A binder for this site on molybdopterin adenylyltransferase has to cover nonpolar side chains that lie among charged and polar ones. The surface is mostly helical, mixing leucine, alanine, phenylalanine and methionine with aspartate, glutamine, histidine, lysine and arginine. Shielding nonpolar groups from water is generally favorable, while burying a polar group without a partner is costly.

The target sequence: MCDIMSDATSNTQTNAPTPTDSHRRHAQQGYTIEVATISTSRYQEHGSVQAPEDADDVSGAIIVDALRESGHTIRYTLLPDDLDMIQHWFAKAMDGDAIVTTGGTGLSPGDITIEAIRPLLGKEMPGFGEIFRLKSIDEIGYAAMLTRAIAGVARGRAVFCMPGSPNAVRLGIKIIAPEIGHVIEHARGRV

The starting design, a 63-residue minibinder: DRNERDARAILRELMDPGDPDFENAAWLFEVLFDSARRDGIDDREILRRKARSSFDLYFADRR

Modelled complex:
């Protein structure tokens, strides 16, 4: 007779919030999400800031608020359209569970977010960009063909990059927020 | 592999292996060296200069 009795007796209690509340919290498990806004003009005006409010960043606030409401911990960064700064930030952001960027995805020569991040993905998830453009048609018609958005995984982290306008991020977060935990778990081989 | 070895060797010239950022930086340079080599840039000194230039920008403000 020994320590087995104390282990066995500790397993008889129920751990129960209501099933609905418990299921949702477990399904949406709180993650640490690194959010970056890429905007040269904002960076030149405000420098490094730790919250979207400090840079008048409406799009950044939409993302941060939606992901925080889903139960995640958010780290916000403001970056210019600079290849080295984006890639070094991305490497440090591997301390978190996921990466979400807004801005720098257009077709101008200065738009380099996708060029900076796509080479760092271990697997690309082309369905994100496809769904993003499909849903964009309802608002902007065939101009959606100009829209660049990518997603994928890197070192067990989910990665999403989308355009910088408030309307684009409202659309993107509707897609991202419900699925980001599932993508993280797939990236880590847990599903 | 070769990219991992080269990235770590070059990075040790730039930062302490005990730095908490060392593993993330090593991963970044490994990926970038792989990409560069697939584009035909396989000169180790060219790769070192690219890494050093990027590293100097990253650490310019840490005094």
């Amino acid at each position: 007779m020994c320590d087995i009795m104390s282990d066995a007796t500790s397993n008889t209690q129920t751990n129960a919030p209501t099933p609905t509340d418990s299921h949702r919290r477990h399904a949406q498990q709180g993650y640490t999400i690194e959010v970056a806004t890429i905007s040269t003009s904002r960076y030149q005006e405000h420098g490094s800031v730790q919250a979207p409010e400090d840079a008048d960043d409406v799009s950044g606030a939409i993302i941060v608020d939606a992901l925080r409401e889903s139960g995640h911990t958010i780290r916000y960064t403001l970056l210019p359209d600079d290849l080295d700064m984006i890639q070094h930030w991305f490497a440090k952001a591997m301390d978190g569970d996921a990466i979400v960027t807004t801005g720098g995805t257009g077709l101008s020569p200065g738009d380099i977010t996708i060029e900076a991040i796509r080479p760092l993905l271990g697997k690309e998830m082309p369905g994100f960009g496809e769904i993003f453009r499909l849903k964009s048609i309802d608002e902007i018609g065939y101009a959606a063909m100009l829209t660049r958005a990518i997603a994928g995984v890197a070192r067990g982290r989910a990665v999403f990059c989308m355009p910088g306008s408030p309307n684009a991020v409202r659309l993107g977060i509707k897609i991202i927020a419900p699925e980001i935990g599932h993508v993280i778990e797939h990236a880590r081989g847990r599903v | 592999d070769r990219n991992e070895r080269d990235a770590r060797a070059i990075l040790r010239e730039l930062m302490d292996p005990g730095d908490p950022d060392f593993e993330n930086a090593a991963w970044l340079f490994e990926v970038l060296f792989d990409s560069a080599r697939r584009d035909g840039i396989d000169d180790r000194e060219i790769l070192r200069r690219k890494a050093r230039s990027s590293f100097d920008l990253y650490f310019a403000d840490r005094r």

All structures and effects on binding described here come from computational prediction, not from experiment. Each candidate is made from the template, the best design so far, and compared with it.

## Candidate 1: position 28

Changing the binder's leucine 28 to phenylalanine is predicted to impair binding. In the template, Leu28 on helix 2 nestles among target Gln87, His88, Ala91 and Leu120. The candidate cannot be placed reliably on the target, so its contacts are unknown, but a larger, flat ring may fit this space poorly. Leu28 stays.

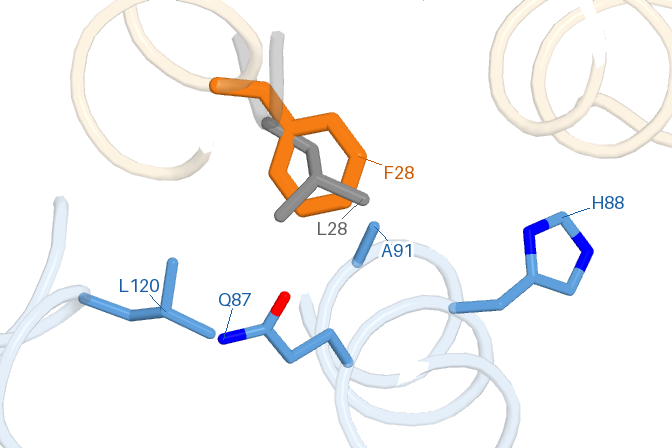
Leucine 28 to phenylalanine, with the old side chain gray, the new one orange, and target Gln87, His88, Ala91 and Leu120 blue. The close-ups each come from a single predicted structure, whose polar contacts are dashed; some don't hold up in repeat predictions, and the text doesn't count them.

## Candidate 2: positions 54 and 58

With serine 54 to leucine and tyrosine 58 to glutamine, both on binder helix 3, predicted binding is much weaker. The template's Ser54 hydrogen-bonds to target His88, while Tyr58 lies against His88 and Lys92. Losing the serine hydroxyl, the aromatic ring or both could account for the drop, though there is no dependable model of the new complex. Neither substitution is kept.

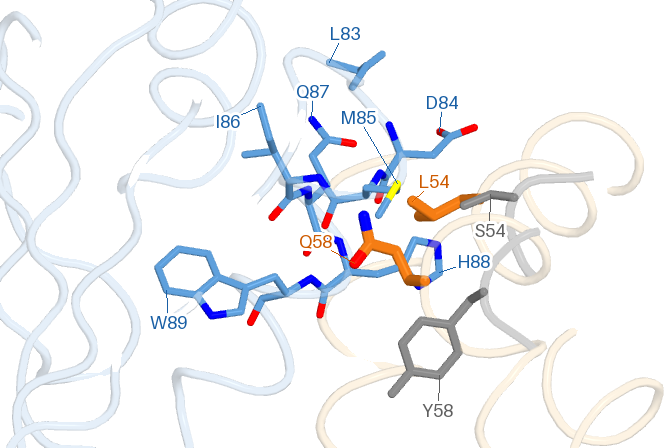
Serine 54 to leucine and tyrosine 58 to glutamine, overlaid on the template's pose beside target Leu83 through Trp89.

## Candidate 3: position 1

The substitution aspartate 1 to serine leaves predicted binding about the same. Neither residue, at the binder's loop-like start, holds a contact with the target. Binder Phe59 newly meets target His88 and Lys92, to no evident benefit, and the template is unchanged.

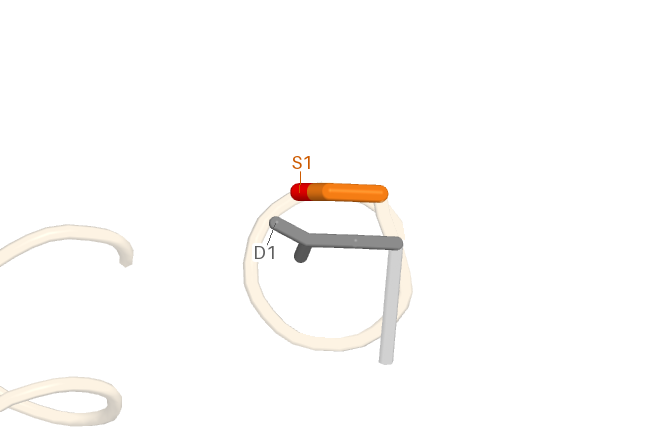
Aspartate 1 to serine, with no target residue near enough to draw.

## Candidate 4: positions 54 and 57

Serine 54 to glutamine, paired with leucine 57 to phenylalanine, gives weaker predicted binding. On the template's helix 3, Ser54 bonds to target His88 and Leu57 rests against target Asp84. Both replacements are larger and may crowd the target helix, but the candidate's placement is too uncertain to tell. The pair is dropped.

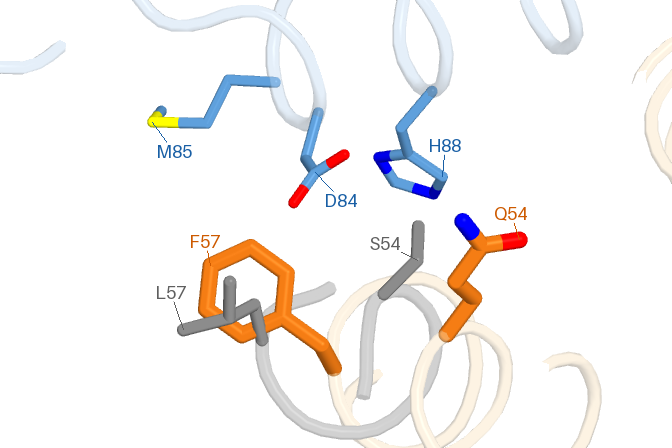
Serine 54 to glutamine and leucine 57 to phenylalanine, with target Asp84, Met85 and His88.

## Candidate 5: positions 29 and 32

Phenylalanine 29 to leucine and leucine 32 to arginine are together predicted to improve binding. On binder helix 2, Leu32 only grazes target Gln87 and Leu120, whereas Arg32 forms a salt bridge with Asp84 and a hydrogen bond to Gln87. Binder position 29 gives up its contact with target His88, as does Leu57 with Asp84. A long, positive side chain plausibly suits this acidic, polar edge, although the two substitutions are not separated here. The candidate becomes the template.

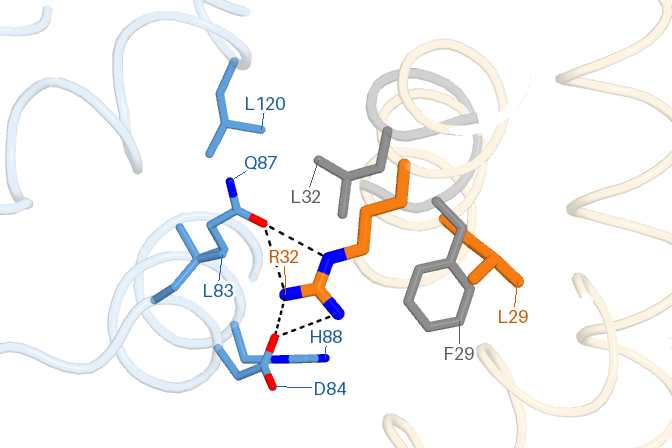
Phenylalanine 29 to leucine and leucine 32 to arginine, with target Leu83, Asp84, Gln87, His88 and Leu120.

## Candidate 6: positions 1, 44 and 53

After aspartate 1 to serine, arginine 44 to leucine and serine 53 to alanine, predicted binding is stronger. None of these binder positions steadily touches the target, before or after. Elsewhere, binder Asp21 settles against target Lys92, and binder Ser54 gains a hydrogen bond to target Asp84. Since Ser1 alone is neutral in candidate 3, the benefit may come from the helix 3 substitutions, perhaps by steadying the fold. All three are carried forward.

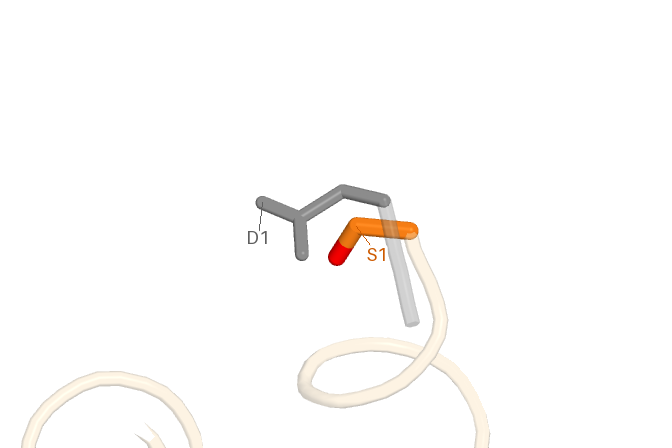
Aspartate 1 to serine, too far from the target for any of its residues to appear.

## Candidate 7: position 45

Shortening glutamate 45 to aspartate makes little difference to predicted binding. This position on binder helix 3 keeps its negative charge and has no lasting target contact in either form. The template retains Glu45.

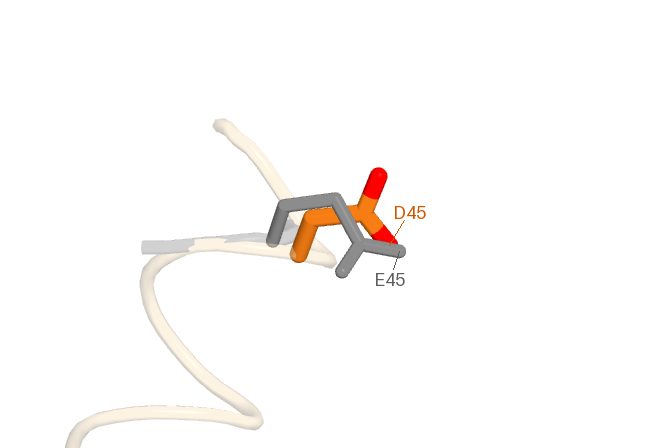
Glutamate 45 to aspartate, with no target residue within drawing range.

## Candidate 8: positions 21, 32 and 55

The combination of aspartate 21 to glutamate, arginine 32 to threonine and phenylalanine 55 to glutamine is predicted to impair binding severely. Binder Glu21 lacks the salt bridge to target Lys92 yet remains near the negative Asp95. Thr32 loses the links to target Asp84 and Gln87, and Gln55 loses the ring's contact with target His88. New contacts from binder Leu57 and Tyr58 apparently cannot compensate. No single substitution can be blamed, and none is kept.

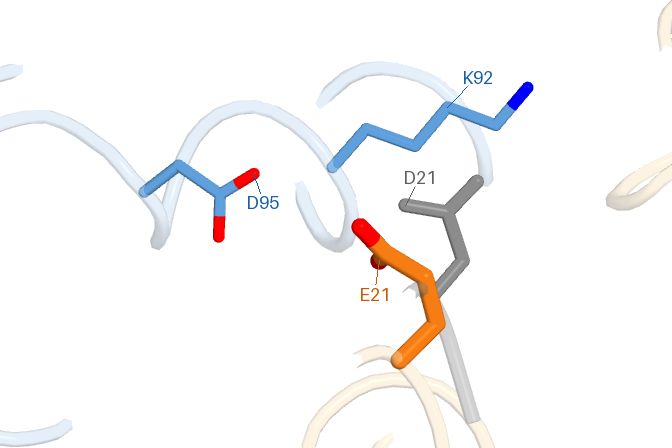
Aspartate 21 to glutamate, with target Lys92 and Asp95.

## Candidate 9: positions 28 and 31

Leucine 28 to threonine together with valine 31 to threonine makes predicted binding far weaker. Both helix 2 residues touch target Leu120 in the template, and Leu28 also reaches Gln87, His88 and Ala91. No trustworthy arrangement emerges for the candidate. A likely cause is that small, polar side chains cover this nonpolar patch poorly. The template stands.

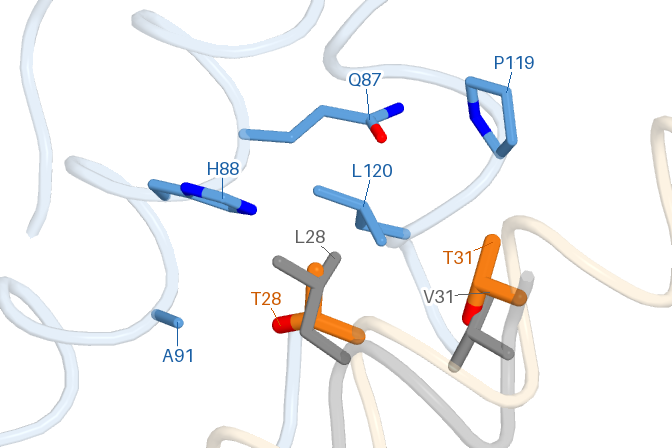
Leucine 28 to threonine and valine 31 to threonine, with target Gln87, His88, Ala91, Pro119 and Leu120.

## Candidate 10: position 32

Changing arginine 32 to lysine is predicted to impair binding. Lys32 preserves the salt bridge with target Asp84 and the hydrogen bond to Gln87, while binder Ser54 loses its bond to Asp84. Positive charge alone thus seems insufficient, and arginine's broad guanidinium group may meet these partners with better geometry. Arg32 stays.

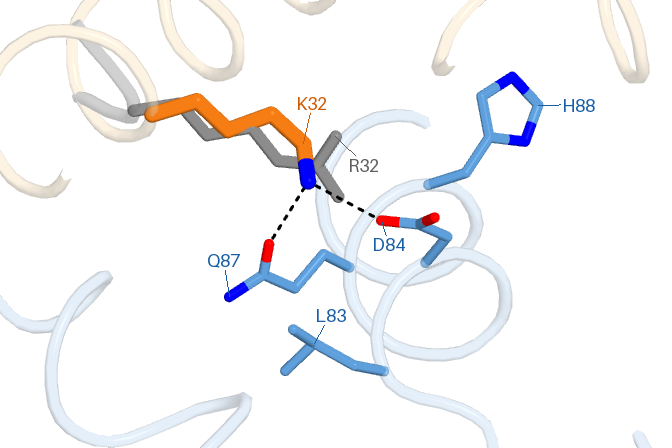
Arginine 32 to lysine, with target Leu83, Asp84, Gln87 and His88.

## Candidate 11: position 47

With leucine 47 to phenylalanine, predicted binding is stronger. Neither side chain on binder helix 3 engages the target consistently, so the contacts do not explain the gain. The ring might fill the binder's own structure better. Phe47 enters the template.

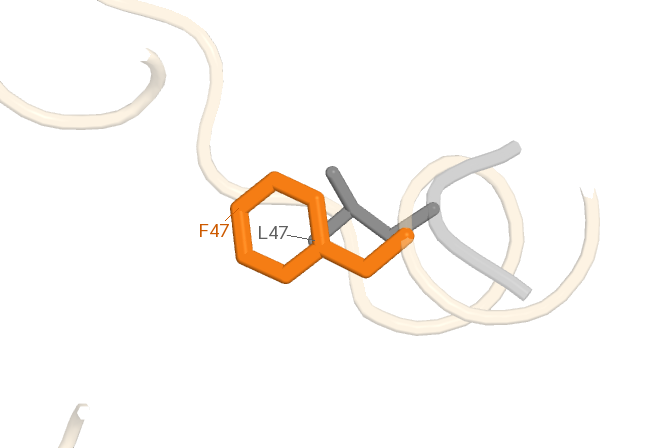
Leucine 47 to phenylalanine, with no target residue close enough to show.

## Candidate 12: positions 25 and 35

Alanine 25 to leucine and serine 35 to leucine are jointly predicted to improve binding. The original helix 2 residues make no sustained target contact, while Leu25 brushes target Ala91 and Leu35 brushes target Pro119. Binder Asp21 loses its salt bridge with target Lys92. The leucines may extend the nonpolar face or stabilize the helix, since such light contacts offer only a partial explanation. Both are kept.

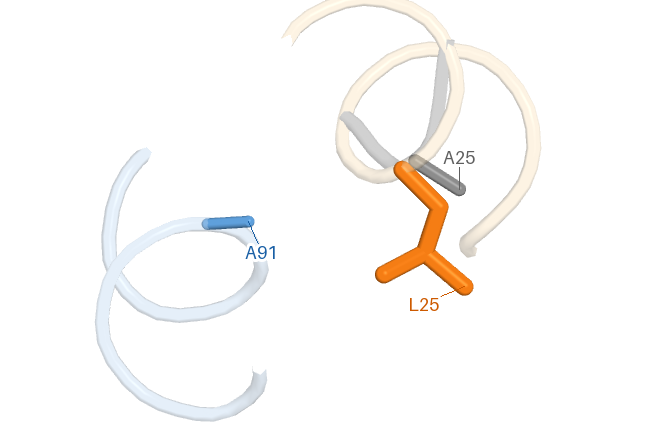
Alanine 25 to leucine, with target Ala91.

## Candidate 13: positions 24 and 32

When asparagine 24 to aspartate accompanies arginine 32 to leucine, predicted binding is much weaker. On helix 2, Asn24 hydrogen-bonds to the backbone of target Ala91 and to Asp95 and Arg155. Asp24 trades this network for a salt bridge with Arg155 and puts a negative charge beside Asp95. Leu32 loses the salt bridge with target Asp84 and merely skims Gln87. Repulsion and lost polar bonds may both contribute, and the candidate is set aside.

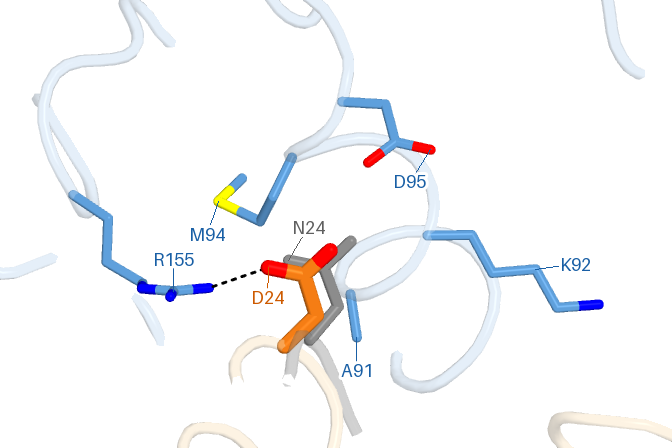
Asparagine 24 to aspartate, with target Ala91, Lys92, Met94, Asp95 and Arg155.

## Candidate 14: position 28

The substitution leucine 28 to isoleucine yields weaker predicted binding. Ile28 still meets target Gln87, Ala91 and Leu120 but misses His88. Neighboring binder residues gain some nonpolar contact, while Asn24 loses its hydrogen bonds to target Asp95 and Arg155. The two side chains are the same size, which suggests that shape matters: branching next to the backbone may shift how helix 2 sits. Leu28 remains.

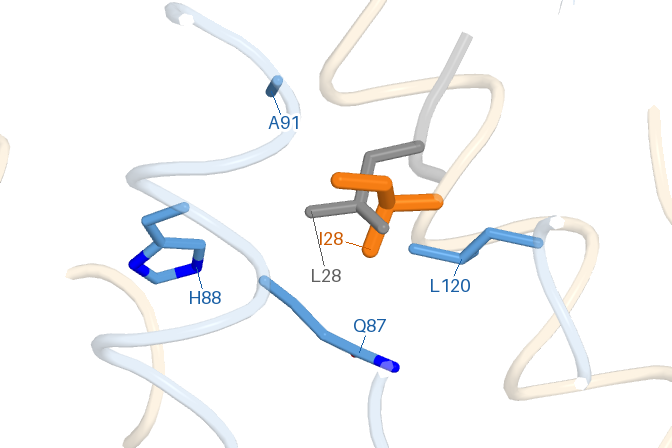
Leucine 28 to isoleucine, with target Gln87, His88, Ala91 and Leu120.

## Candidate 15: positions 24, 25 and 32

Asparagine 24 to methionine, leucine 25 to proline and arginine 32 to glutamate are predicted to impair binding greatly. The complex is not modelled with confidence, so only chemistry suggests why. Met24 cannot reproduce asparagine's hydrogen bonds, Pro25 may disrupt binder helix 2, and Glu32 would bring a like charge toward target Asp84. None is adopted.

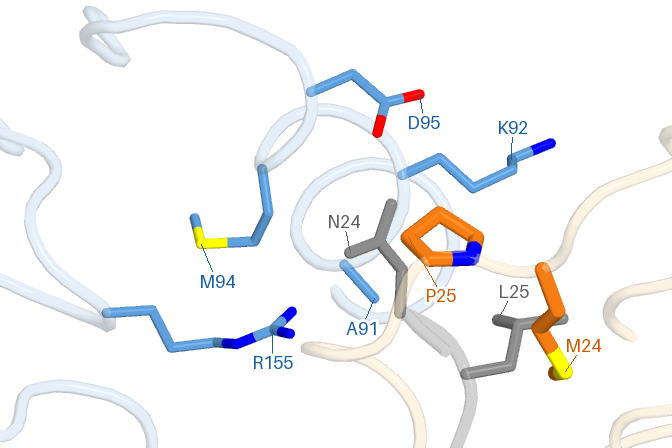
Asparagine 24 to methionine and leucine 25 to proline, overlaid on the template's pose with target Ala91, Lys92, Met94, Asp95 and Arg155.

## Candidate 16: positions 24, 28 and 58

With asparagine 24 to aspartate, leucine 28 to arginine and tyrosine 58 to aspartate, predicted binding is far weaker. The candidate finds no convincing position on the target. In the template's arrangement, Asp24 would face target Asp95, Arg28 would bury a charge near target Ala91 and Leu120, and Asp58 would lack the ring that rests on target Lys92. Any of these could contribute, and the template is retained.

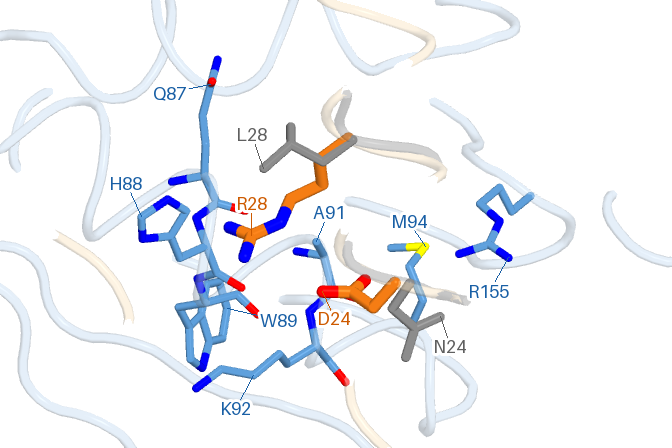
Asparagine 24 to aspartate and leucine 28 to arginine, overlaid on the template's pose near target residues including Gln87, His88, Ala91 and Arg155.

## Candidate 17: positions 23 and 54

Pairing glutamate 23 to leucine with serine 54 to arginine is predicted to impair binding. Binder position 23 only grazes target Arg155 either way. Arg54 replaces serine's hydrogen bonds to target Asp84 and His88 with a salt bridge to Asp84, and binder Asp21 regains its bridge to Lys92. However, binder Leu28 and Phe55 lose contact with His88, and Asn24 loses its bond to the Ala91 backbone. The bulky arginine may be nudging its neighbors out of place. Neither substitution is kept.

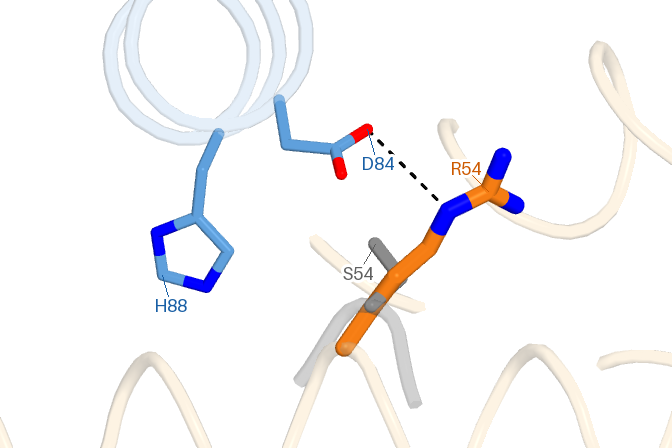
Serine 54 to arginine, with target Asp84 and His88.

## Candidate 18: position 39

Changing aspartate 39 to serine makes predicted binding stronger. This helix 2 position has no persistent target contact in either form, yet the interface shifts. Binder Leu35, Ser54 and Leu57 settle against target Pro119, His88 and Asp84, respectively. Meanwhile binder Asp21 leaves target Lys92, Leu28 leaves Leu120, and Ser54 loses its hydrogen bond to Asp84. The effect appears indirect, and its cause is unclear. Ser39 is kept.

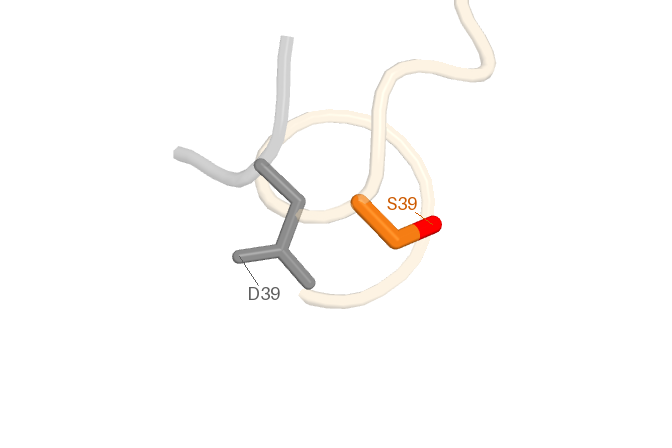
Aspartate 39 to serine, with no target residue near enough to include.

## What the target wants

Candidate 18 is the best design overall, with a confidently modelled interface and far stronger predicted binding than the start. It carries the new residues Ser1, Leu25, Leu29, Arg32, Leu35, Ser39, Leu44, Phe47 and Ala53.

Its sequence: SRNERDARAILRELMDPGDPDFENLAWLLEVRFDLARRSGIDDLEIFRRKARASFDLYFADRR

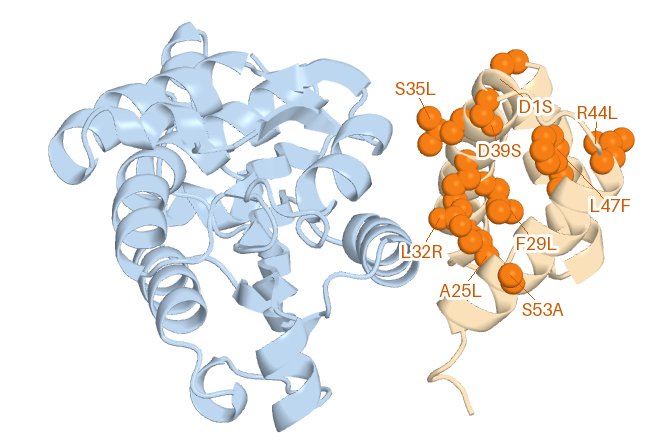
The whole final complex, with the target pale blue, the binder pale orange and side chains that differ from the start as orange spheres.

The predictions favor a nonpolar stripe along binder helix 2. Leu28 fits against target Gln87, His88 and Ala91, where leucine is preferred to phenylalanine or isoleucine. Trp27, never varied, covers target Phe90, Ala91, Met94, Leu120 and Arg155. Binder Val31 and Leu35 continue the stripe over target Leu120 and Pro119.

Beside this stripe, they favor well-matched polar groups: a neutral amide at binder position 24 for the target's Ala91 backbone, Asp95 and Arg155, and arginine at 32 for Asp84 and Gln87. On helix 3, small Ser54 bonds to target His88, with Leu57 against Asp84 and His88 and Tyr58 against Ala91 and Lys92. The evidence for positions 24, 31, 35, 54, 57 and 58 comes only from combined substitutions. Residues outside the interface also count, as Phe47 and Ser39 each improve predicted binding.

The predictions argue against polar or charged residues at binder positions 28 and 31, added negative charge facing target Asp84 or Asp95, bulk at position 54, and proline within helix 2. They also discourage gaining a salt bridge at the expense of the surrounding hydrogen bonds and close fit.